How does a binder get a grip on the side of a short helix? At this site on a putative bacterial pterin-4-alpha-carbinolamine dehydratase, an alanine and two leucines form a small greasy patch, bordered by charged side chains and a loop. A partner has to cover that hydrocarbon without stranding polar groups away from water.

The target sequence: MPEALLPTAIAEVLLSLPDWSGDINGLRRTYRFADFKAAMAFMQTAAVAIDAANHHPEWSNVYNRVDVTLRTHDAGDRVTELDIKLARLLDMAAEKSAPAKPRAT

The starting binder, a nanobody: QWQLVESGGGLVQAGGSLRLSCTASGFILSDFYVGWYRQTAGNEREWVAFIRIDGSTKYADSVKGRFTISRDNAKNTVYLQMNSLKPEDTAVYYCAALGFVEGNVVRYWGQGTPVTVSS

Backbone model:
């Protein structure tokens, strides 16, 4: 049974995940890609790891953008270690699917 | 208004040293976790080191033994001492303060200070 993380544990994790934000109710990141095809390639690559982990994000796609929220329903919609592992898996999938990073703006 | 300002970046030869500073205005930095990060063009921001509210520290493997993070509460400043610099350390360096406001994690970023390590 995954345990809900304390706010301090979440803060310490976010120190090493600079592109993520969040609180006890969710970890959040927006990915931006060059175009729609790149966003879809990311989601398809990620789907393999998500299925293997049996832990699923709440996410949406609009054109080149994928918005992600991670939390664990069985833990009362709180953040658990499963969400942290999934955040790292998604970041790895994004690196494979979009080698160019967002421009400074 | 809350600001973080990095300084101390510049050009240095491989093997040299630099000390970066991150000074807060408008808030007490010792109430926050403070991290240093770096970013090269076209890549995502990489974590380098952080100092916790209790003063304990942690470092990325790539900088262990070469970089030291420290805090001077009287000056409301966090430092990153960078020794034995390598060309691979070339990046824009950012500091960030991370804390809590009513149960929410809040992160404030500095503007960045560029560091170039020539071979």
């Amino acid at each position: 049974m995954p345990e809900a993380l304390l706010p301090t544990a979440i803060a310490e994790v976010l120190l090493s995940l600079p592109d993520w934000s969040g609180d006890i109710n969710g970890l959040r990141r927006t990915y931006r890609f060059a175009d729609f095809k790149a966003a879809m390639a990311f989601m398809q690559t990620a789907a393999v790891a998500i299925d293997a982990a049996n832990h699923h994000p709440e996410w949406s796609n609009v054109y080149n953008r994928v918005d992600v929220t991670l939390r664990t329903h069985d833990a009362g919609d709180r953040v658990t270690e499963l969400d942290i592992k999934l955040a790292r898996l998604l970041d790895m999938a994004a690196e494979k699917s979009a080698p160019a990073k967002p421009r400074a703006t | 208004q809350w600001q973080l300002v990095e300084s101390g970046g510049g050009l240095v030869q491989a093997g040299g040293s630099l000390r970066l500073s991150c000074t807060a205005s408008g808030f007490i930095l010792s109430d926050f976790y403070v991290g240093w990060y770096r970013q090269t063009a076209g890549n995502e921001r990489e974590w380098v080191a952080f100092i916790r509210i209790d003063g304990s520290t942690k470092y990325a493997d790539s900088v262990k033994g070469r970089f030291t993070i420290s805090r001077d509460n009287a000056k409301n400043t966090v430092y990153l001492q960078m020794n034995s610099l390598k060309p691979e350390d070339t990046a824009v360096y950012y500091c960030a303060a991370l804390g809590f406001v009513e149960g929410n994690v809040v992160r404030y970023w500095g503007q960045g200070t560029p560091v170039t390590v020539s071979s």

All structures and binding changes here come from a computational model, and none was measured in the lab. Residues are numbered sequentially along each chain, without an antibody numbering scheme.

In the starting model, the nanobody's three variable loops meet the helix: Y33 of CDR1, F50 of CDR2 and L98 of CDR3 gather around target L15. Framework residues Y37 and W109 lie against target P18. Each mutant is compared with the parent sequence, meaning the best design so far.

What happens when CDR3 takes F100Y and V105K together?

Prediction: The pair is expected to weaken binding severely. In the parent sequence, F100 covers target P7, T8 and A11, while V105 touches target L14. The model cannot place the mutant reliably. Adding a hydroxyl and a charge to these largely nonpolar contacts may be costly, though either mutation could be responsible.

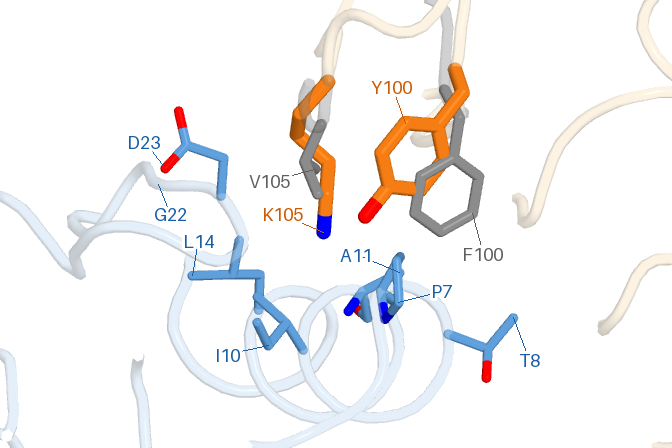
F100Y and V105K are laid onto the parent pose near target P7, T8, A11 and L14, with old side chains gray, new ones orange and target residues blue. Dashes in these pictures mark polar contacts in a single prediction; the description keeps to bonds found in a majority of the models.

What about two new rings in CDR3, L98Y and V105H?

Prediction: This mutant comes out far behind. Binder L98 normally nestles among target A11, L14 and L15, with V105 also reaching L14. No dependable binding geometry emerges, so it is only an inference that the larger, more polar rings fit this patch poorly.

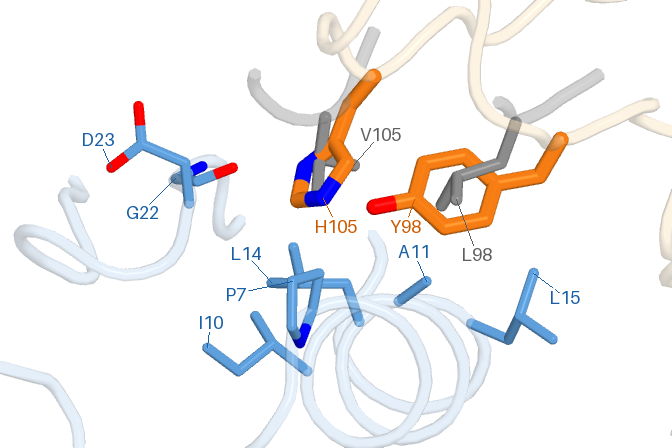
L98Y and V105H appear beside target I10, A11, L14 and L15.

How does R52K in CDR2 fare alongside L98D?

Prediction: By the model, it is much less likely to bind. R52 forms a salt bridge with target E12, which lysine could in principle preserve. Aspartate at 98 would bring a negative charge against the target's leucines, making it the likelier culprit, but the mutant's placement is uncertain and neither mutation is tested alone.

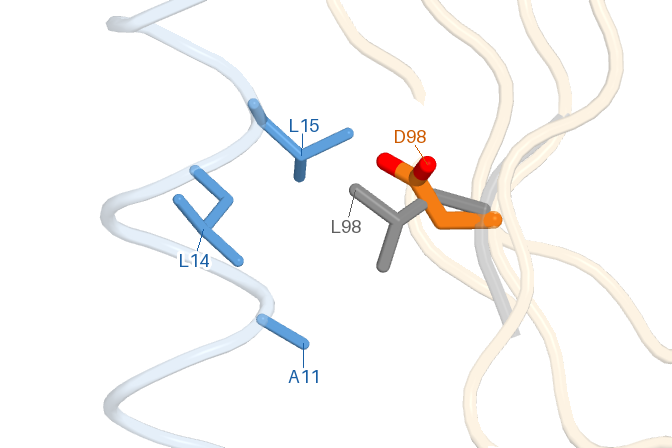
L98D is overlaid on the parent pose with target A11, L14 and L15.

What does F100I do on its own?

Prediction: It is predicted to be beneficial, and it joins the parent sequence. Isoleucine touches the same target residues as phenylalanine: P7, T8 and A11. The contacts therefore do not explain the gain, although a compact branched chain may sit more comfortably at the start of the helix.

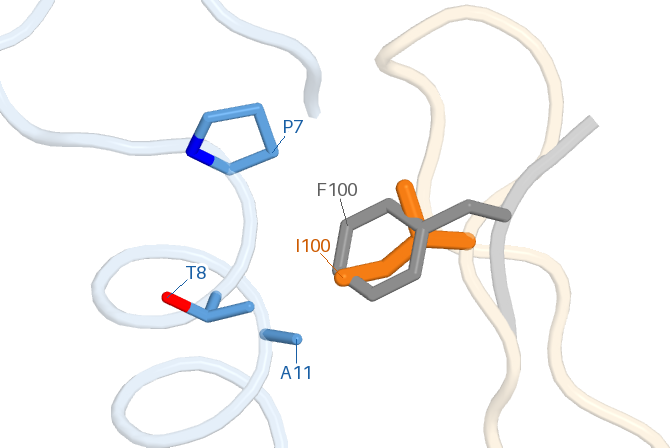
F100I is shown with target P7, T8 and A11.

How does the interface respond to R107Y, late in CDR3?

Prediction: The swap is computed to be highly damaging. R107 hydrogen bonds to the backbone of target L14 and P18 and rests against the proline. Tyrosine cannot reproduce arginine's fan of hydrogen bond donors, which may be why the model finds no convincing complex.

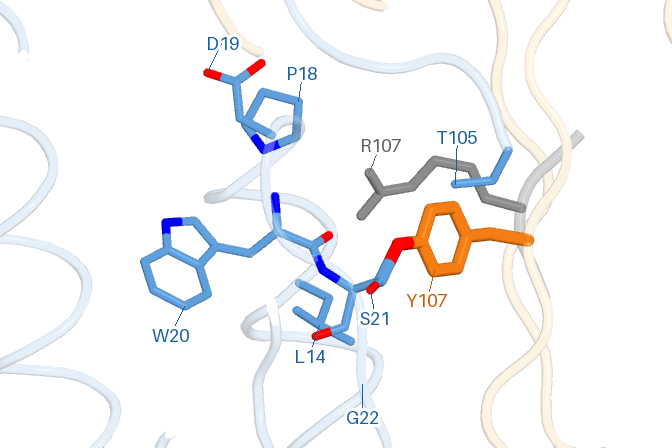
R107Y is shown near target L14, P18, D19 and W20.

What if Y33M puts a flexible chain in place of a CDR1 ring?

Prediction: The mutation is predicted to be neutral and is not kept. Methionine meets target A11 and L15, just as tyrosine does in the current parent sequence. This suggests that nonpolar coverage matters more here than the ring or its hydroxyl.

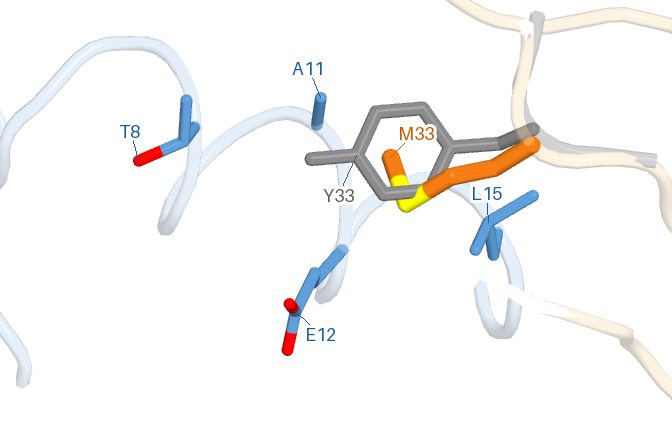
Y33M is drawn alongside target T8, A11, E12 and L15.

What comes of pairing F50R in CDR2 with G103Y in CDR3?

Prediction: Modelled binding weakens sharply. F50 lies against target L15, while G103 only grazes target D23 and I24. Arginine would put a charge beside the leucine, and replacing glycine may strain or crowd the loop. Without a trustworthy structure for the mutant, both explanations remain open.

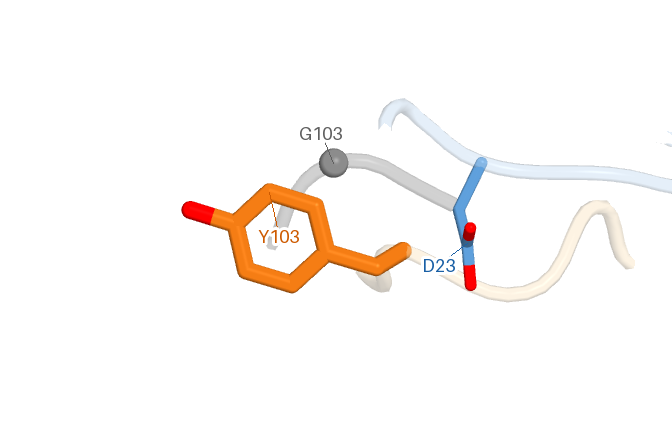
G103Y is superimposed on the parent pose near target D23.

How do L98A and N104K, both in CDR3, compare with the parent sequence?

Prediction: They come out behind, with no well-defined binding arrangement. Alanine lacks most of the side chain with which L98 reaches target L14 and L15, and offers nothing in exchange. N104 just brushes target D23; any attraction a lysine adds there is apparently too little to help.

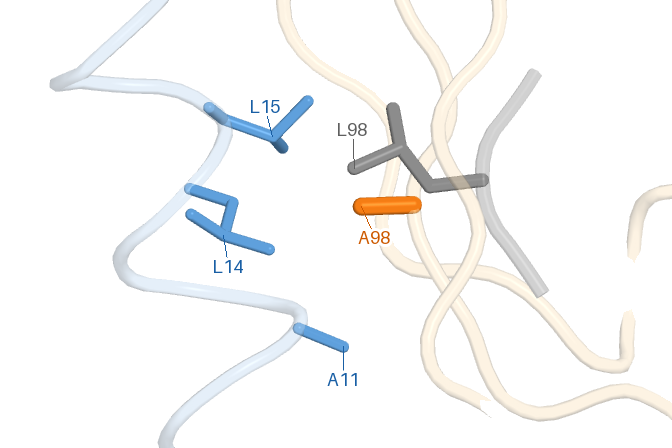
L98A is shown facing target A11, L14 and L15.

What about V101I and N104E in the middle of that loop?

Prediction: The pair is predicted to be tolerated, leaving the parent sequence unchanged. Neither valine nor isoleucine at 101 makes a consistent target contact. E104 sits near the like charge of target D23, while binder R45 gains a salt bridge to target D19. These effects may cancel, or both may be small.

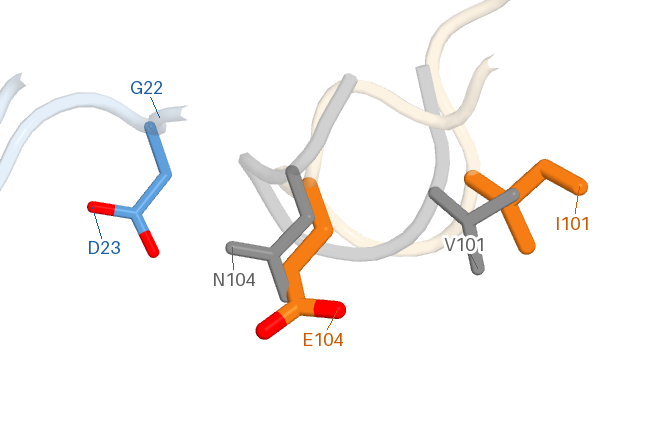
V101I and N104E are drawn with target G22 and D23.

Does combining L98I with N104T make a difference?

Prediction: The mutant is about as likely to bind, by the model, and is set aside. I98 keeps the contacts with target L14 and L15 and adds A11, while T104 has no lasting contact. Elsewhere, binder E44 approaches target E95, another acid. Touching more of the helix does not automatically improve a design.

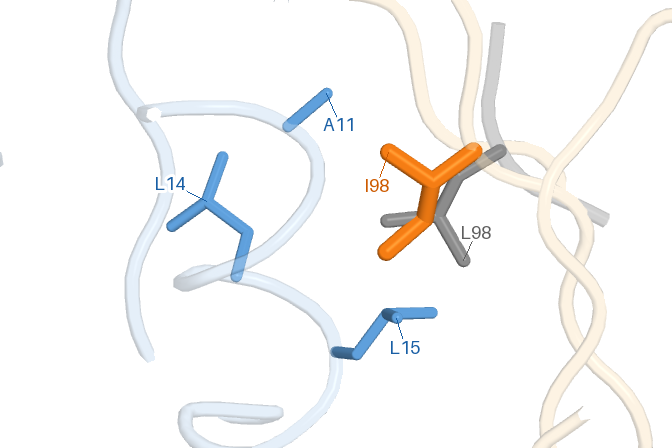
L98I is shown among target A11, L14 and L15.

What happens with two more polar side chains, F50Y and L98N?

Prediction: Together they are predicted to strengthen binding, and both are carried forward. Y50 retains the ring contact with target L15. N98 trades leucine's contacts with target L14 and L15 for packing against A11 and a hydrogen bond to its backbone. A neutral amide can donate such a bond, whereas a charged aspartate cannot. That is a plausible source of the gain, though F50Y may contribute too.

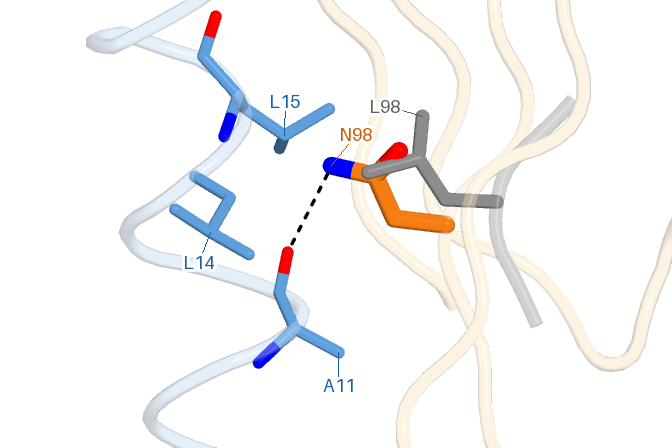
L98N appears next to target A11, L14 and L15.

How does the new parent sequence respond to Y33A in CDR1 and G99R in CDR3?

Prediction: The combination is predicted to be deleterious. Y33 spans target A11, E12 and L15, but alanine reaches only L15. G99 skims target A11, and arginine finds no stable partner. The nanobody shifts, and despite new contacts such as a hydrogen bond from Y50 to target E12, N98 loses its hold on target A11 and I100 leaves target P7. Local changes seem to unsettle the wider interface.

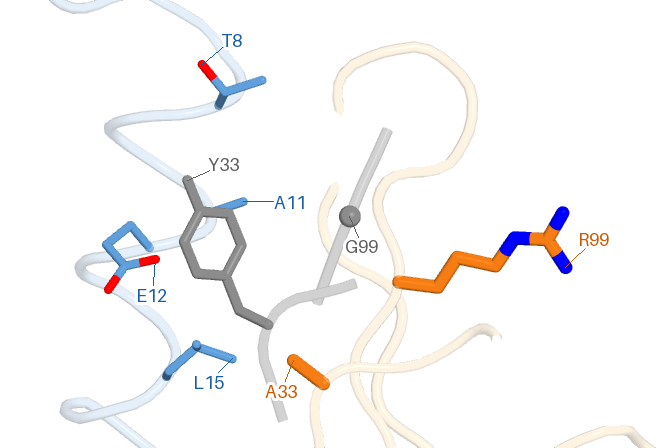
Y33A and G99R are shown with target T8, A11, E12 and L15.

What does reversing a CDR3 charge with R107E do?

Prediction: It makes binding far less likely in the model, which cannot settle on a pose. In this parent sequence, R107 hydrogen bonds to the backbone of target L14, L17, P18 and W20. Glutamate cannot donate to carbonyl oxygens and would tend to repel them. Taken with R107Y, this points to a specific need for arginine's reach and donors.

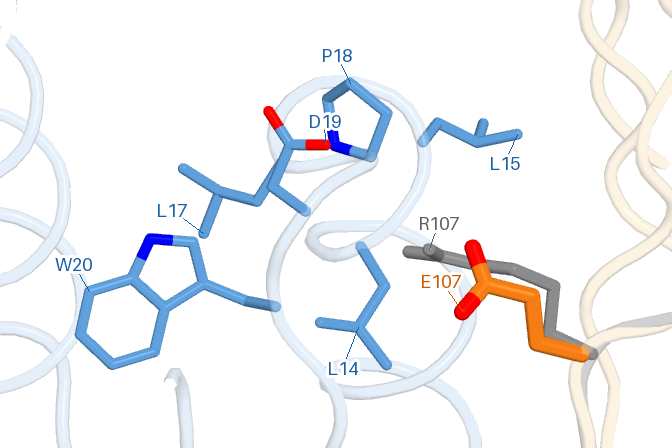
R107E is laid onto the parent pose near target L14, L17, P18 and W20.

Where do Y33F and I100K leave the design?

Prediction: They come out about level with the parent sequence and are not adopted. F33 preserves tyrosine's contacts with target A11, E12 and L15 and picks up T8. K100 touches target P7, presumably through its hydrocarbon stem, but loses isoleucine's contact with T8.

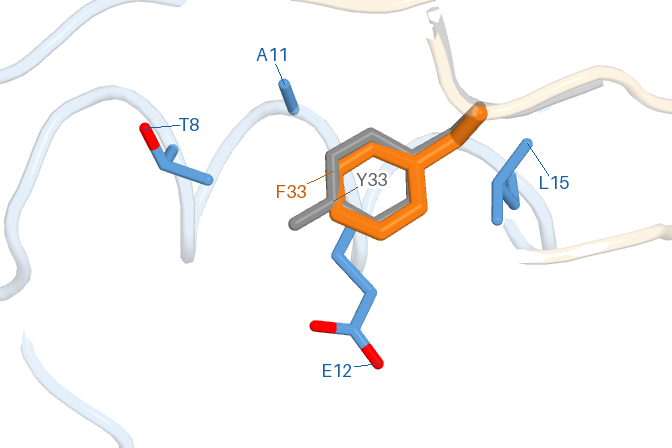
Y33F is shown against target T8, A11, E12 and L15.

And if Y33F is paired with I100V?

Prediction: This pairing is predicted to be advantageous and becomes the parent sequence. F33 still covers target A11, E12 and L15, and V100 still meets target P7 and T8, so the contacts offer no clear explanation. Since the previous mutant also carries F33, valine appears to suit position 100 better than lysine. How the two mutations share the gain is unresolved.

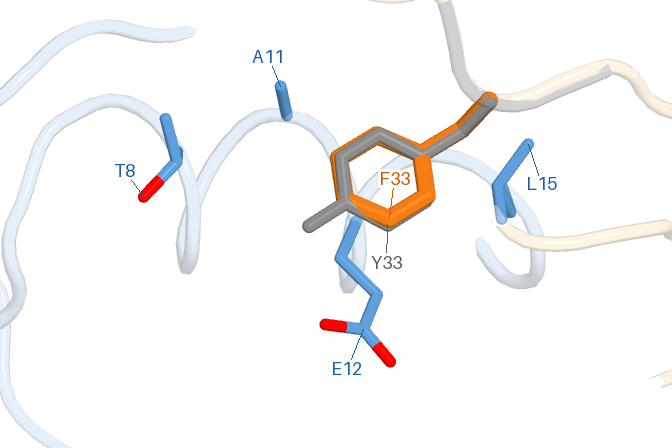
Y33F is drawn with target T8, A11, E12 and L15 nearby.

What follows when G35E adds a side chain in CDR1?

Prediction: The mutation is expected to be strongly deleterious. G35 makes only glancing contact with target L15, but that need not mean there is room to spare. Glutamate probably pushes bulk and charge into the space around the leucine, although the mutant's structure is too uncertain to confirm it.

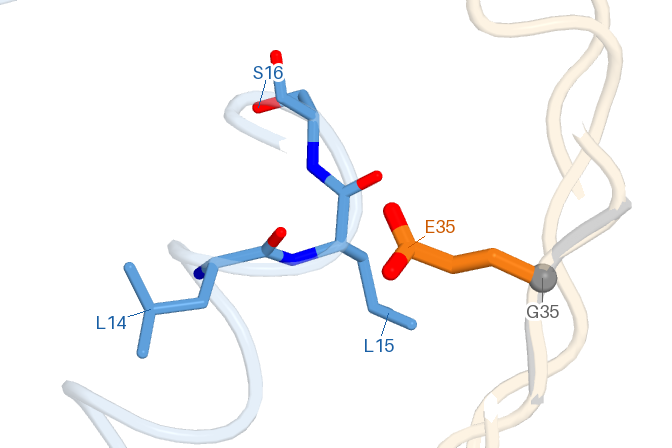
G35E is placed on the parent pose beside target L14, L15 and S16.

The best design overall carries Y33F, F50Y, L98N and F100V, the valine arriving by way of isoleucine. It comes out far ahead of the start in the prediction, with moderate confidence in its modelled interface.

Its sequence: QWQLVESGGGLVQAGGSLRLSCTASGFILSDFFVGWYRQTAGNEREWVAYIRIDGSTKYADSVKGRFTISRDNAKNTVYLQMNSLKPEDTAVYYCAANGVVEGNVVRYWGQGTPVTVSS

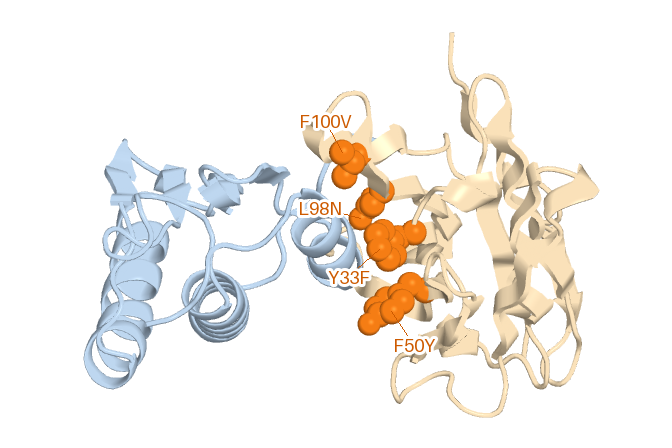
The final complex shows the target in pale blue and the binder in pale orange, with side chains that differ from the start as orange spheres.

So what does this target want? The predictions favor uncharged cover around target L15, supplied by binder F33, Y37 and Y50, with glycine left at 35. Methionine also serves at 33. Position 100 does best with a compact branched side chain against target P7 and T8, and the best design keeps a nonpolar valine at 105.

They also favor hydrogen bonds to the target's backbone, above all from R107, and from Y37 and N98, the last tested only alongside Y50. Salt bridges from binder R52 to target E12 and from binder E44 to target R29 persist, though their value is never isolated. The clearest things to avoid are replacing R107 and putting glutamate at 35. Paired mutations also caution against charge at 50, 98 or 105, bulky polar rings at 98 and 105, and trimming 33 or 98 to alanine.